The target is a DUF4304 domain-containing protein from Spirochaetia; DUF is the label for a domain of unknown function. The binder is a 65-residue minibinder made of two helices joined by a loop.

Target: MNNQLSPEQQIKLEQLSQKPFGRELAGKVARFLKENGSIAYNHRDYCGTGLFYLNHQYLHTAVDDGNPVVYFAEERGWVFSDPHKFIDWLAMQSDHSLSMHDNPNIFSNQTITRHRLLAALNRSD
Starting binder: QNIKDEIIDILLELIEILEEMFEEIFDEFIFRGSKKKGKDPKEIIEILEEIIDLLYEIISALLSQ

Co-folded model of the target and the binder:
């Protein structure tokens, strides 16, 4: 039924997806968010996840119909008024931890990953 | 079945290589601010992102069969 990855393939995927973003990337993302408002990754139905700067706060949350779902972030403690706390938090995240699923959902183009964050920063330069 | 697993193994290895290249380009040109000739790696970075996303989509499609 579920023709999932082999155990060895799953281990490799986990190794690829668990690299922490680090403070340098997190700092650049925080500056980007303050200047641009969001990094959201939506597909077709405007669903997915994103990082946002809204009402002087940084958020990580789900996207519904193109809009951040603020209560979802609030319930999970992913709302940061202090940019340094946001940067500390984001620096420790990885593709795996931001996938919001037990399995890294990096197969979906609706999730936040390291390479997608870097690409967003590249477009702003 | 066995061929499908071999293909997925190759795609995961390719993703790893491309992710390492992507990071090296960013470290050299974006994070460290390499400003010599004013080279713009922007097009290469966009292509690598598209390829990595495509490889993950191919794996997802193979797993859906």
């Amino acid at each position: 039924m579920n023709n999932q990855l082999s155990p060895e393939q799953q281990i490799k995927l986990e190794q690829l997806s668990q690299k922490p973003f680090g403070r340098e990337l997190a700092g650049k993302v925080a500056r980007f968010l303050k200047e641009n408002g969001s990094i959201a990754y939506n597909h077709r139905d405007y669903c997915g996840t994103g990082l946002f700067y809204l009402n002087h706060q940084y958020l990580h949350t789900a996207v519904d119909d193109g809009n951040p779902v603020v209560y979802f972030a609030e319930e999970r403690g992913w709302v940061f008024s202090d940019p340094h706390k946001f940067i500390d938090w984001l620096a420790m995240q990885s593709d795996h931890s931001l996938s919001m699923h037990d399995n890294p959902n990096i197969f979906s183009n609706q999730t936040i990953t390291r390479h997608r964050l870097l690409a967003a920063l590249n477009r702003s330069d | 079945q066995n061929i499908k697993d071999e293909i997925i193994d190759i795609l995961l290895e390719l993703i790893e290589i491309l992710e390492e290249m992507f990071e090296e380009i960013f470290d050299e040109f974006i994070f460290r601010g390499s400003k010599k000739k004013g080279k713009d790696p922007k097009e290469i970075i966009e292509i690598l992102e598209e390829i990595i996303d495509l490889l993950y989509e191919i794996i997802s499609a193979l797993l859906s069969q």

Everything below is computed, not measured: the structures are predictions, and the effect of each sequence change is inferred from how a structure prediction model rates the interface. Whether any of these designs really binds is unknown.

The target site is mostly helical, with Q9, K12, L13, L16, K28, D95, F107, R114, H115, R116, L118, A119, L121, N122 and R123 on helices and N3, Q4, L5, K19, I106, Q110 and D125 in loops. So it mixes greasy leucines with many basic side chains and only two acids, D95 and D125. The starting binder is rich in E and D, which looks sensible against so much positive charge, but the model can't place it on the target with confidence. Below, "the baseline" is the best design so far, and every mutant is built from it.

The first mutant is L12Y + F31Q + D53E. L12 is on helix 1, F31 is in the loop and D53 is on helix 2, and none has a contact we can trust, because the baseline has no reliable pose. Predicted binding is reduced. The mutant has no reliable pose either, so the contacts can't say which mutation hurts.

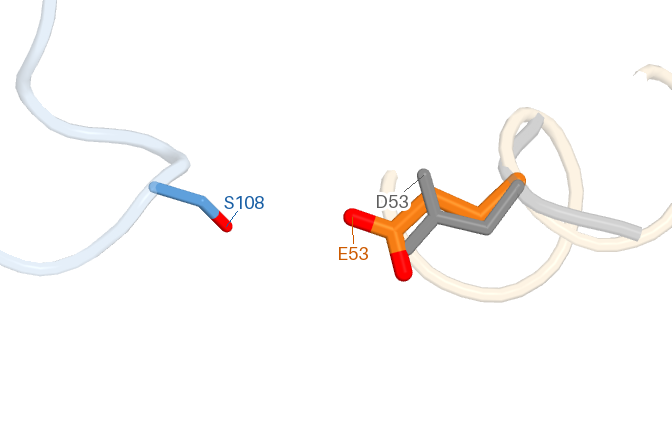
D53E with the old binder laid onto the new pose: old side chain gray, new one orange, target residue S108 blue. Here and below, any dashes link polar atoms that lie close in one sampled model; the text counts only contacts that most of the models share.

Next comes I8H + E23P + F26Y, all on helix 1, again with no dependable contacts to start from. This mutant is predicted to bind worse than the baseline, and its own contacts can't be read. The likeliest culprit is E23P, since proline fits poorly in the middle of a helix, though the three mutations aren't separated.

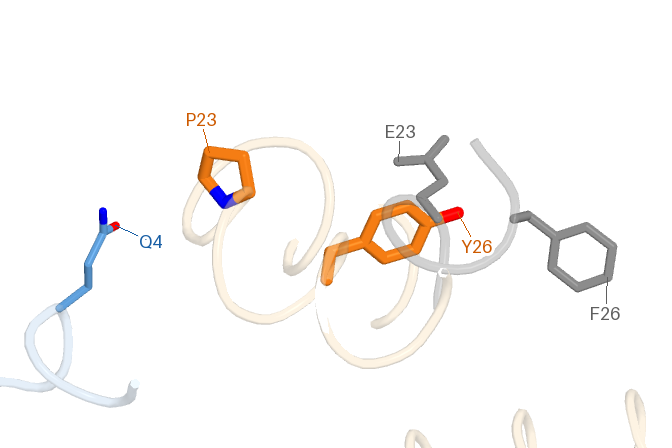
E23P and F26Y with the old binder laid onto the new pose, and target residue Q4.

D5S + E19K + E49A removes three acids, two from helix 1 and one from helix 2. What the old residues touch is still unknown. The mutant is a better predicted binder and becomes the baseline, now with a pose that can be read. S5 hydrogen-bonds to the target's Q9 through both its backbone and its side chain. K19 hydrogen-bonds to the backbone of L16 and forms a salt bridge with D95, while A49 only grazes H115 and A119. Putting a positive charge opposite D95 probably helps, but the gain belongs to the trio.

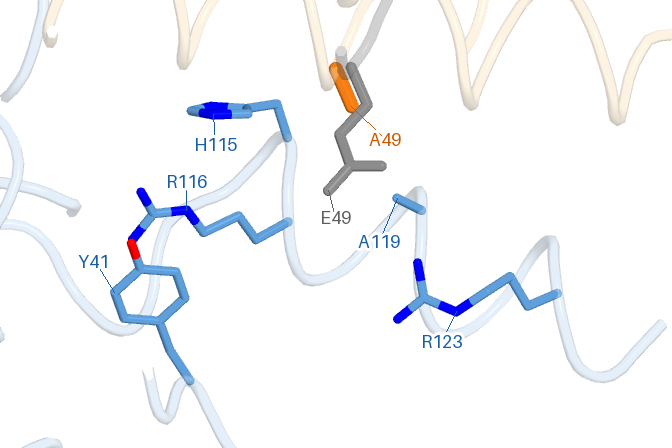
E49A, with target residues Y41, H115, R116, A119 and R123.

With contacts to go on, consider F22L + I30V + E46L. In the baseline, F22 packs against the target's H115 and L118, I30 lies against E24 and K28, and E46 on helix 2 makes a salt bridge with R123. The combination is computed to be unfavorable, and the baseline stays. The mutant's pose isn't reliable enough to list new contacts. E46L gives up a negative charge facing R123, which is a plausible reason, but F22L and I30V change at the same time.

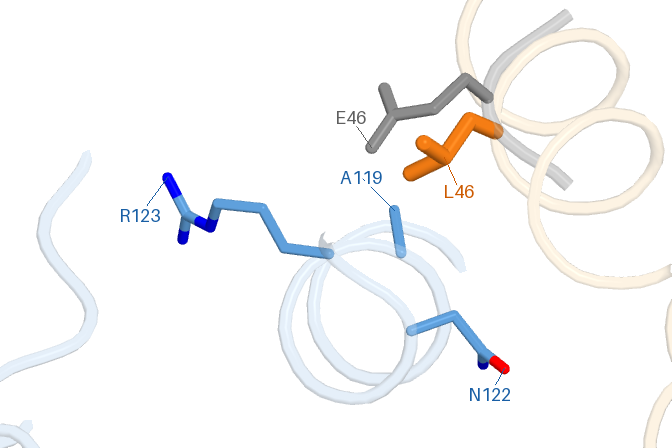
E46L, with target residues A119, N122 and R123.

K19R + E46A + L63K touches three working positions. K19 holds D95 and the backbone of L16, E46 holds R123, and L63, near the end of helix 2, packs on Q4 and L5. Predicted binding is greatly reduced, and the pose is lost along with it. L63K swaps a greasy side chain for a charged one beside L5, a likely problem, although the loss of the charge at E46 may weigh just as much.

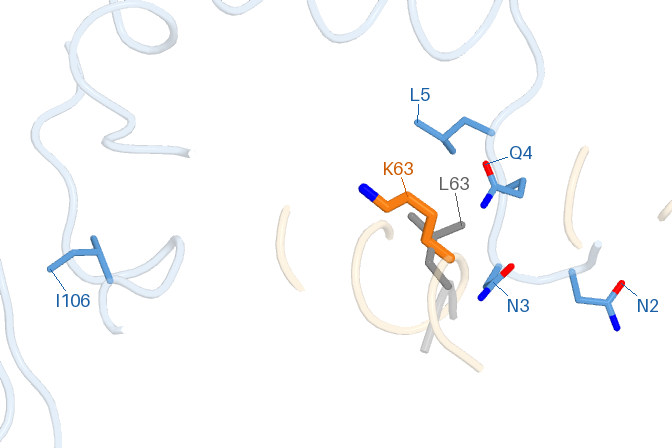
L63K, with target residues N2, N3, Q4, L5 and I106.

L12M + K42Q + E57M starts from L12 packed on Q9 and K12, and E57 resting on F107. K42, at the start of helix 2, is busier: its backbone hydrogen-bonds to N122, its side chain hydrogen-bonds to the backbone of D125, and it packs on both residues. The mutant is a far poorer predicted binder, with no trustworthy pose. K42Q removes a positive charge next to D125, which may contribute, but nothing here separates it from the other two.

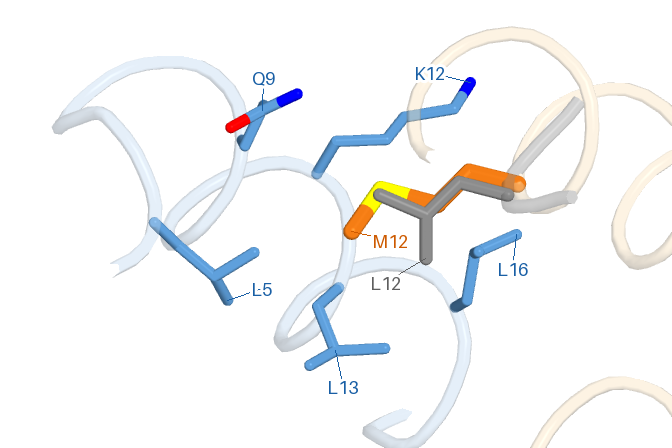
L12M, with target residues L5, Q9, K12, L13 and L16.

In E16D + E23F + L63I, two acids on helix 1 are altered. E16 packs on K12 and L16 and pairs with K12 in a salt bridge; E23 packs on K19 and R114 and pairs with both; L63 sits on Q4 and L5. The mutations are predicted to weaken binding by a wide margin, and the new contacts are uncertain. E23F discards a negative charge between two basic residues, so it is the natural suspect, but not a proven one.

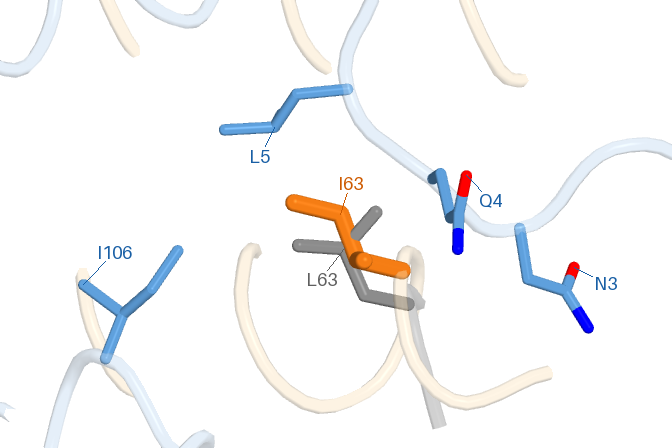
L63I, with the variant laid onto the earlier design's pose and target residues N3, Q4, L5 and I106.

I30E + F31K + I45V works where helix 1 runs into the loop, plus one site on helix 2. I30 packs on E24 and K28, F31 on E24, and I45 on L118 and N122. This mutant is a poorer predicted binder, so the baseline is kept. Its pose is unreliable, and the old contacts alone don't explain the drop: F31K, for one, brings a positive charge towards E24, which should suit it.

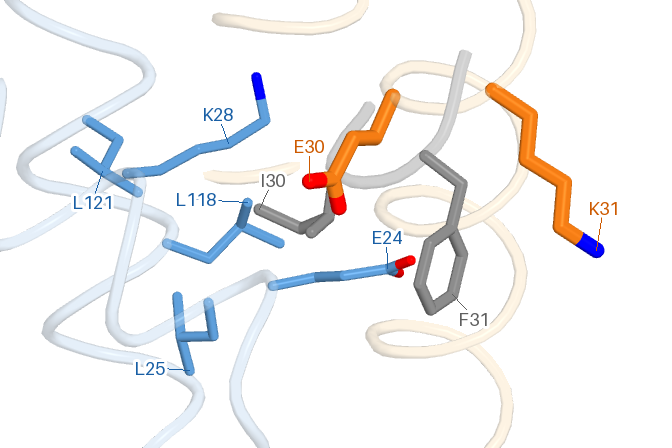
I30E and F31K, with the variant laid onto the earlier design's pose and target residues E24, L25, K28, L118 and L121.

F22L + F29K + G38R brings F22L back in different company. F22 packs on H115 and L118, F29 packs on L118, and G38 in the loop has no lasting target contact. The mutant is computed to be favorable, and all three mutations pass into the baseline. L22 keeps both of F22's contacts, so the smaller greasy side chain seems to be enough there. K29 and R38 hold nothing steadily. Nearby, F26 shifts from L25 and R114 to L121 and N122, and E16 no longer packs on K12. The contacts don't single out the source of the gain.

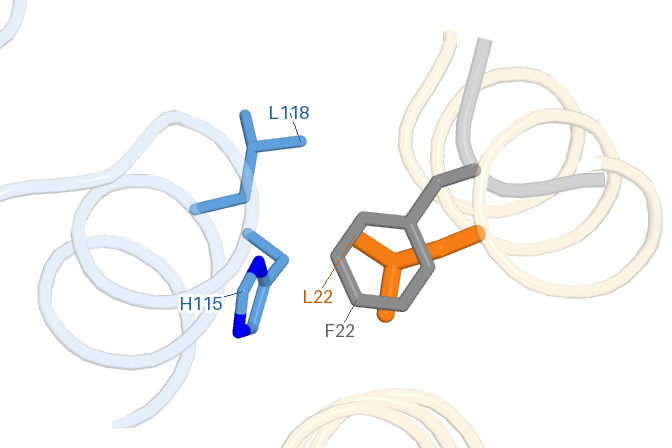
F22L, with target residues H115 and L118.

I30E + E46Q + I58M follows. In the current baseline I30 and I58 have no steady target contact, while E46 packs on R123 and forms a salt bridge with it. The mutant is predicted to bind better and becomes the new baseline. Q46 trades the salt bridge for two hydrogen bonds, one to R123 and one to the backbone of A119, and still packs on R123. E30 ends up near D125, a like charge that should not help in itself, and M58 touches nothing steadily. The extra hydrogen bond at Q46 is a reasonable explanation, but not an isolated one.

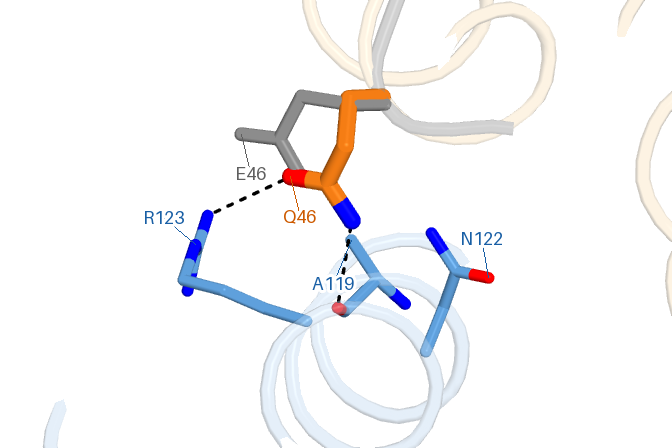
E46Q, with target residues A119, N122 and R123.

S34N + I45V + Q46E puts the glutamate back. S34 is a loop residue without steady contact, I45 packs on N122, and Q46 makes the bonds just described. Predicted binding falls sharply, and the baseline is unchanged. E46 recovers its salt bridge with R123 but loses the bond to the A119 backbone, while V45 still packs on N122. That agrees with the idea that an uncharged, polar side chain suits position 46, though S34N and I45V may share the blame.

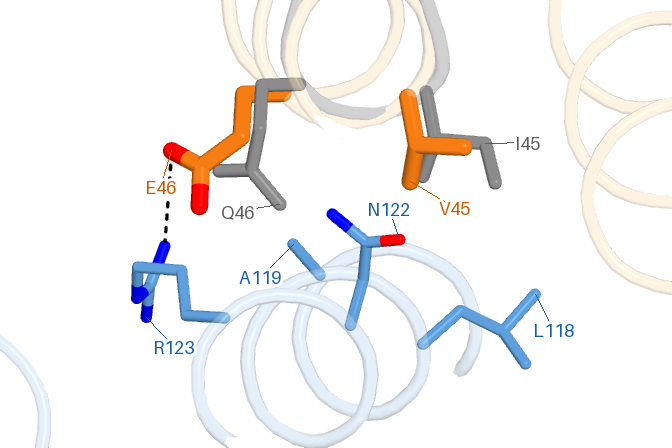
Q46E and I45V, with target residues L118, A119, N122 and R123.

F26N + K42A + S60A cuts into both helices. F26 packs on L118, L121 and N122; K42 has its hydrogen bonds to N122 and the D125 backbone; S60 only skims I106 and F107. The mutant is predicted to bind worse. N26 keeps just a light touch on K28, L118 and N122, and A42 packs on N122 but has lost both hydrogen bonds. The salt bridge between K29 and D125 goes too, while A60 packs on F107. Swapping a large aromatic for a small polar residue next to leucines probably costs something, alongside the losses at K42.

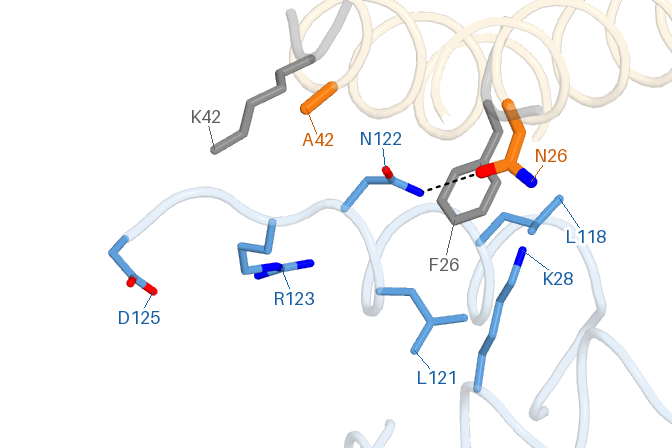
F26N and K42A, with target residues K28, L118, L121, N122, R123 and D125.

L14Q + L18A + I45V includes two helix 1 leucines with no steady target contact, plus I45, which packs on N122. Predicted binding is reduced, so the baseline stands. V45 still packs on N122, and Q14 and A18 still touch nothing steadily, but Q46 loses its hydrogen bond to the A119 backbone. The direct contacts of the three positions don't explain the result; losing greasy bulk from helix 1 may matter to the binder itself.

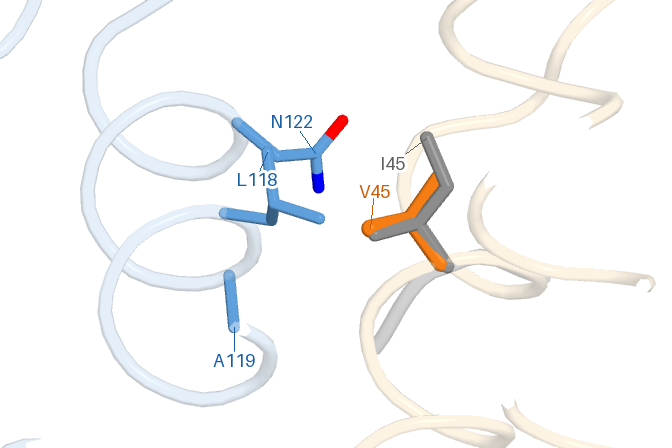
I45V, with target residues L118, A119 and N122.

E30D + I52T + Y56A mostly concerns helix 2. E30 sits near the like-charged D125, I52 packs on H115, and Y56 lightly brushes L13, L16, F107, Q110 and H115. The mutant is a much poorer predicted binder, and its pose can no longer be trusted. Y56A and I52T both remove bulk from the interface, which is the likely trouble, but their shares can't be divided.

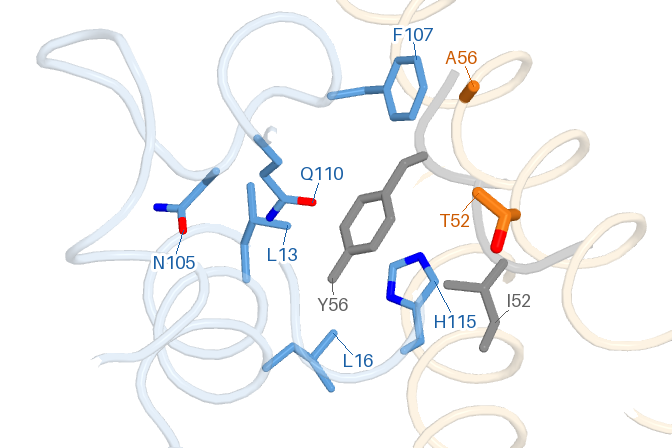
Y56A and I52T, with the variant laid onto the earlier design's pose and target residues L13, L16, N105, F107, Q110 and H115.

K4A + K19L + S60K tests two lysines on helix 1. K4 hydrogen-bonds to N3, K19 holds D95 and the L16 backbone, and S60 skims I106 and F107. Predicted binding is essentially unchanged, and the mutations are not carried forward. A4 and L19 drop the old polar contacts, and I8 stops packing on L5, but L19 now packs on H115 and K60 on F107. New packing may offset the lost polar contacts, so K4 and K19 look useful rather than indispensable.

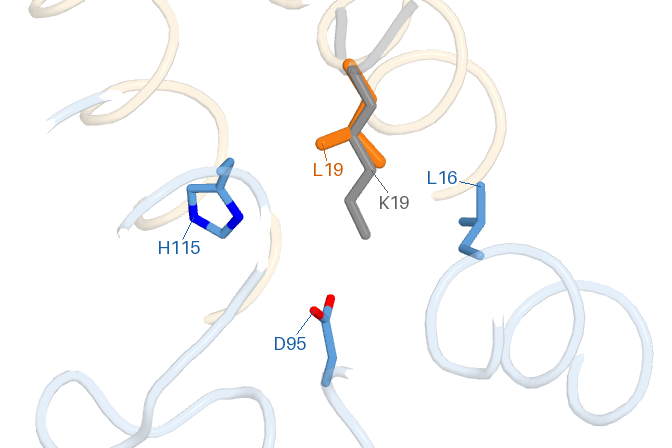
K19L, with target residues L16, D95 and H115.

Q1L + E16V + K42W starts from Q1, which has no steady contact, E16, paired with K12 and packed on K12 and L16, and K42, bound to N122 and D125. The mutant is predicted to bind far worse. V16 still packs on L16 but loses K12, and W42 holds none of K42's contacts. Losing the charged partner of K12 is one probable cost, and the emptied site at 42 is another.

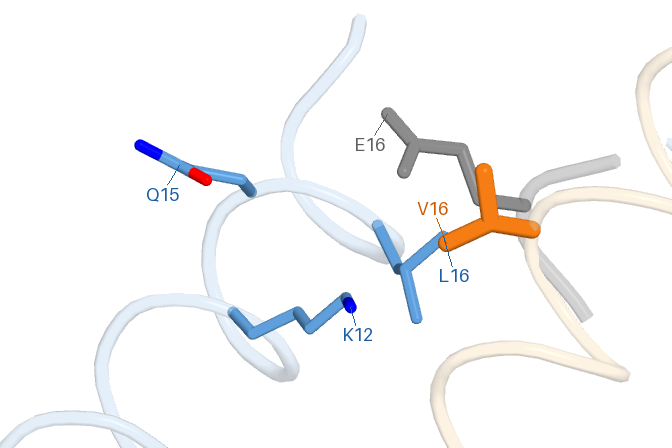
E16V, with target residues K12, Q15 and L16.

L12V + E30A + A49G trims three side chains. L12 packs on Q9, K12 and L13, E30 sits near D125, and A49 grazes H115 and A119. The result is computed to be strongly unfavorable. V12 loses Q9, G49 loses A119, and I15 no longer packs on L16. A30 removes the like charge near D125, yet that doesn't rescue the mutant. The smaller greasy side chain at 12 is a likely contributor, with glycine's tendency to loosen helices left as an open question.

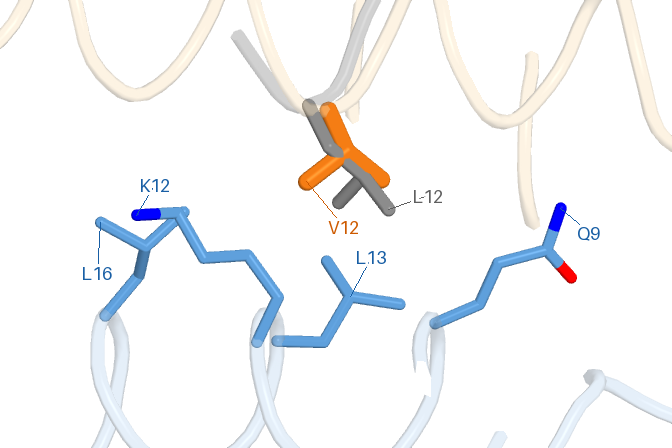
L12V, with target residues Q9, K12, L13 and L16.

Q1H + F26L + Q65E returns to F26, which packs on L118, L121 and N122. Q1 has no steady contact, and Q65, at the very end, uses its backbone to hydrogen-bond to N3. Predicted binding is again greatly reduced. L26 keeps only L118, E65 merely brushes N3, and H1 does nothing steady. L22 does gain packing on H115, but not enough to compensate. Leucine is greasy but smaller than phenylalanine, so lost reach at 26 is a fair inference, with Q65E as a possible accomplice.

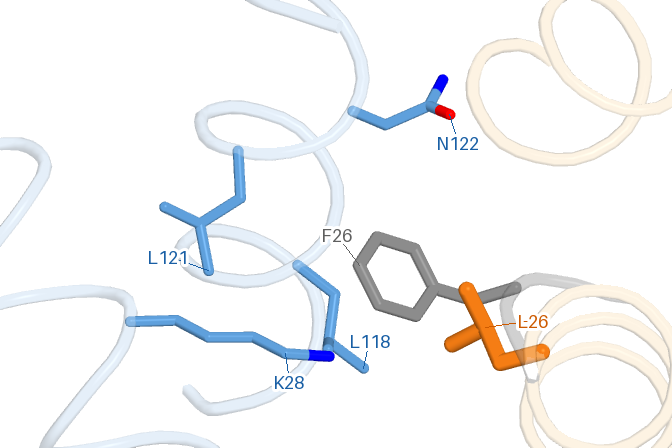
F26L, with target residues K28, L118, L121 and N122.

S5H + D9H + I52N changes two polar residues that hydrogen-bond to Q9, and I52, which packs on H115. This mutant is a far poorer predicted binder than the baseline. H5 keeps both hydrogen bonds and adds packing on Q9, H9 only grazes Q9, and N52 still packs on H115, as D53 now does too. I8 loses L5. Most contacts survive, so they don't explain so large a drop; a polar side chain replacing greasy I52 is one possible factor.

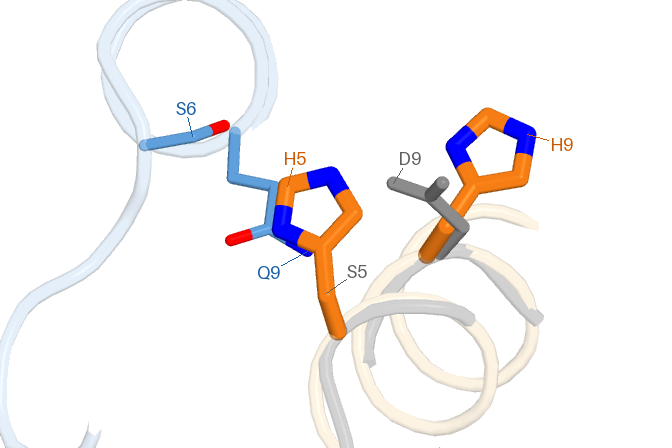
S5H and D9H, with target residues S6 and Q9.

The best design overall is therefore the baseline that came out of I30E + E46Q + I58M. It is a far better predicted binder than the starting sequence, and its pose is confident.

Final binder: QNIKSEIIDILLELIEILKEMLEEIFDEKEFRGSKKKRKDPKEIIQILAEIIDLLYEMISALLSQ

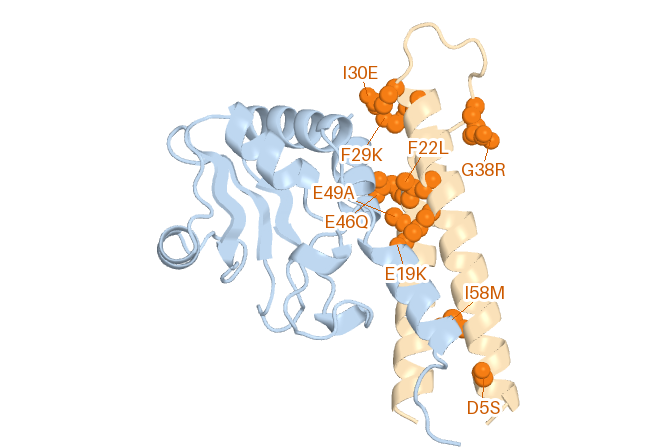
The whole final complex, with the target pale blue, the binder pale orange and the side chains that differ from the start shown as orange spheres.

So what does this target want? The predictions favor a greasy stripe along helix 1, with I8, L12 and I15 over L5, Q9, K12, L13 and L16, then L22 and F26 over L118, L121 and N122. Keep leucine at 12: Y, M and V all sit in losing mutants. Keep phenylalanine at 26, where Y, N and L fare no better, though always in company. At 22, leucine is enough. On helix 2, I52 against H115 and L63 against L5 should stay greasy, and even L63I appears in a losing set.

Around that stripe, match the charges. Acids suit E16 beside K12, E23 between K19 and R114, and D53, which bonds to H115 and R116 in the final model. Lysine suits position 42, where Q, A and W all appear in losing mutants, and K29 can pair with D125. K19 pairs with D95, but leucine there is part of a neutral mutant, so that position looks more forgiving. At 46, glutamine is favored over E, L and A, probably for its bonds to R123 and the A119 backbone. At 5, serine serves Q9 well.

What to avoid is proline within helix 1, charge at 63, polar replacements at 26 and 52, and loss of the acids facing K12 and R114. Treat position 30 with caution: E sits near D125, yet neither D nor A improves matters in the sets tried. Since every mutant combines three mutations, these are leanings to test one at a time, not settled rules.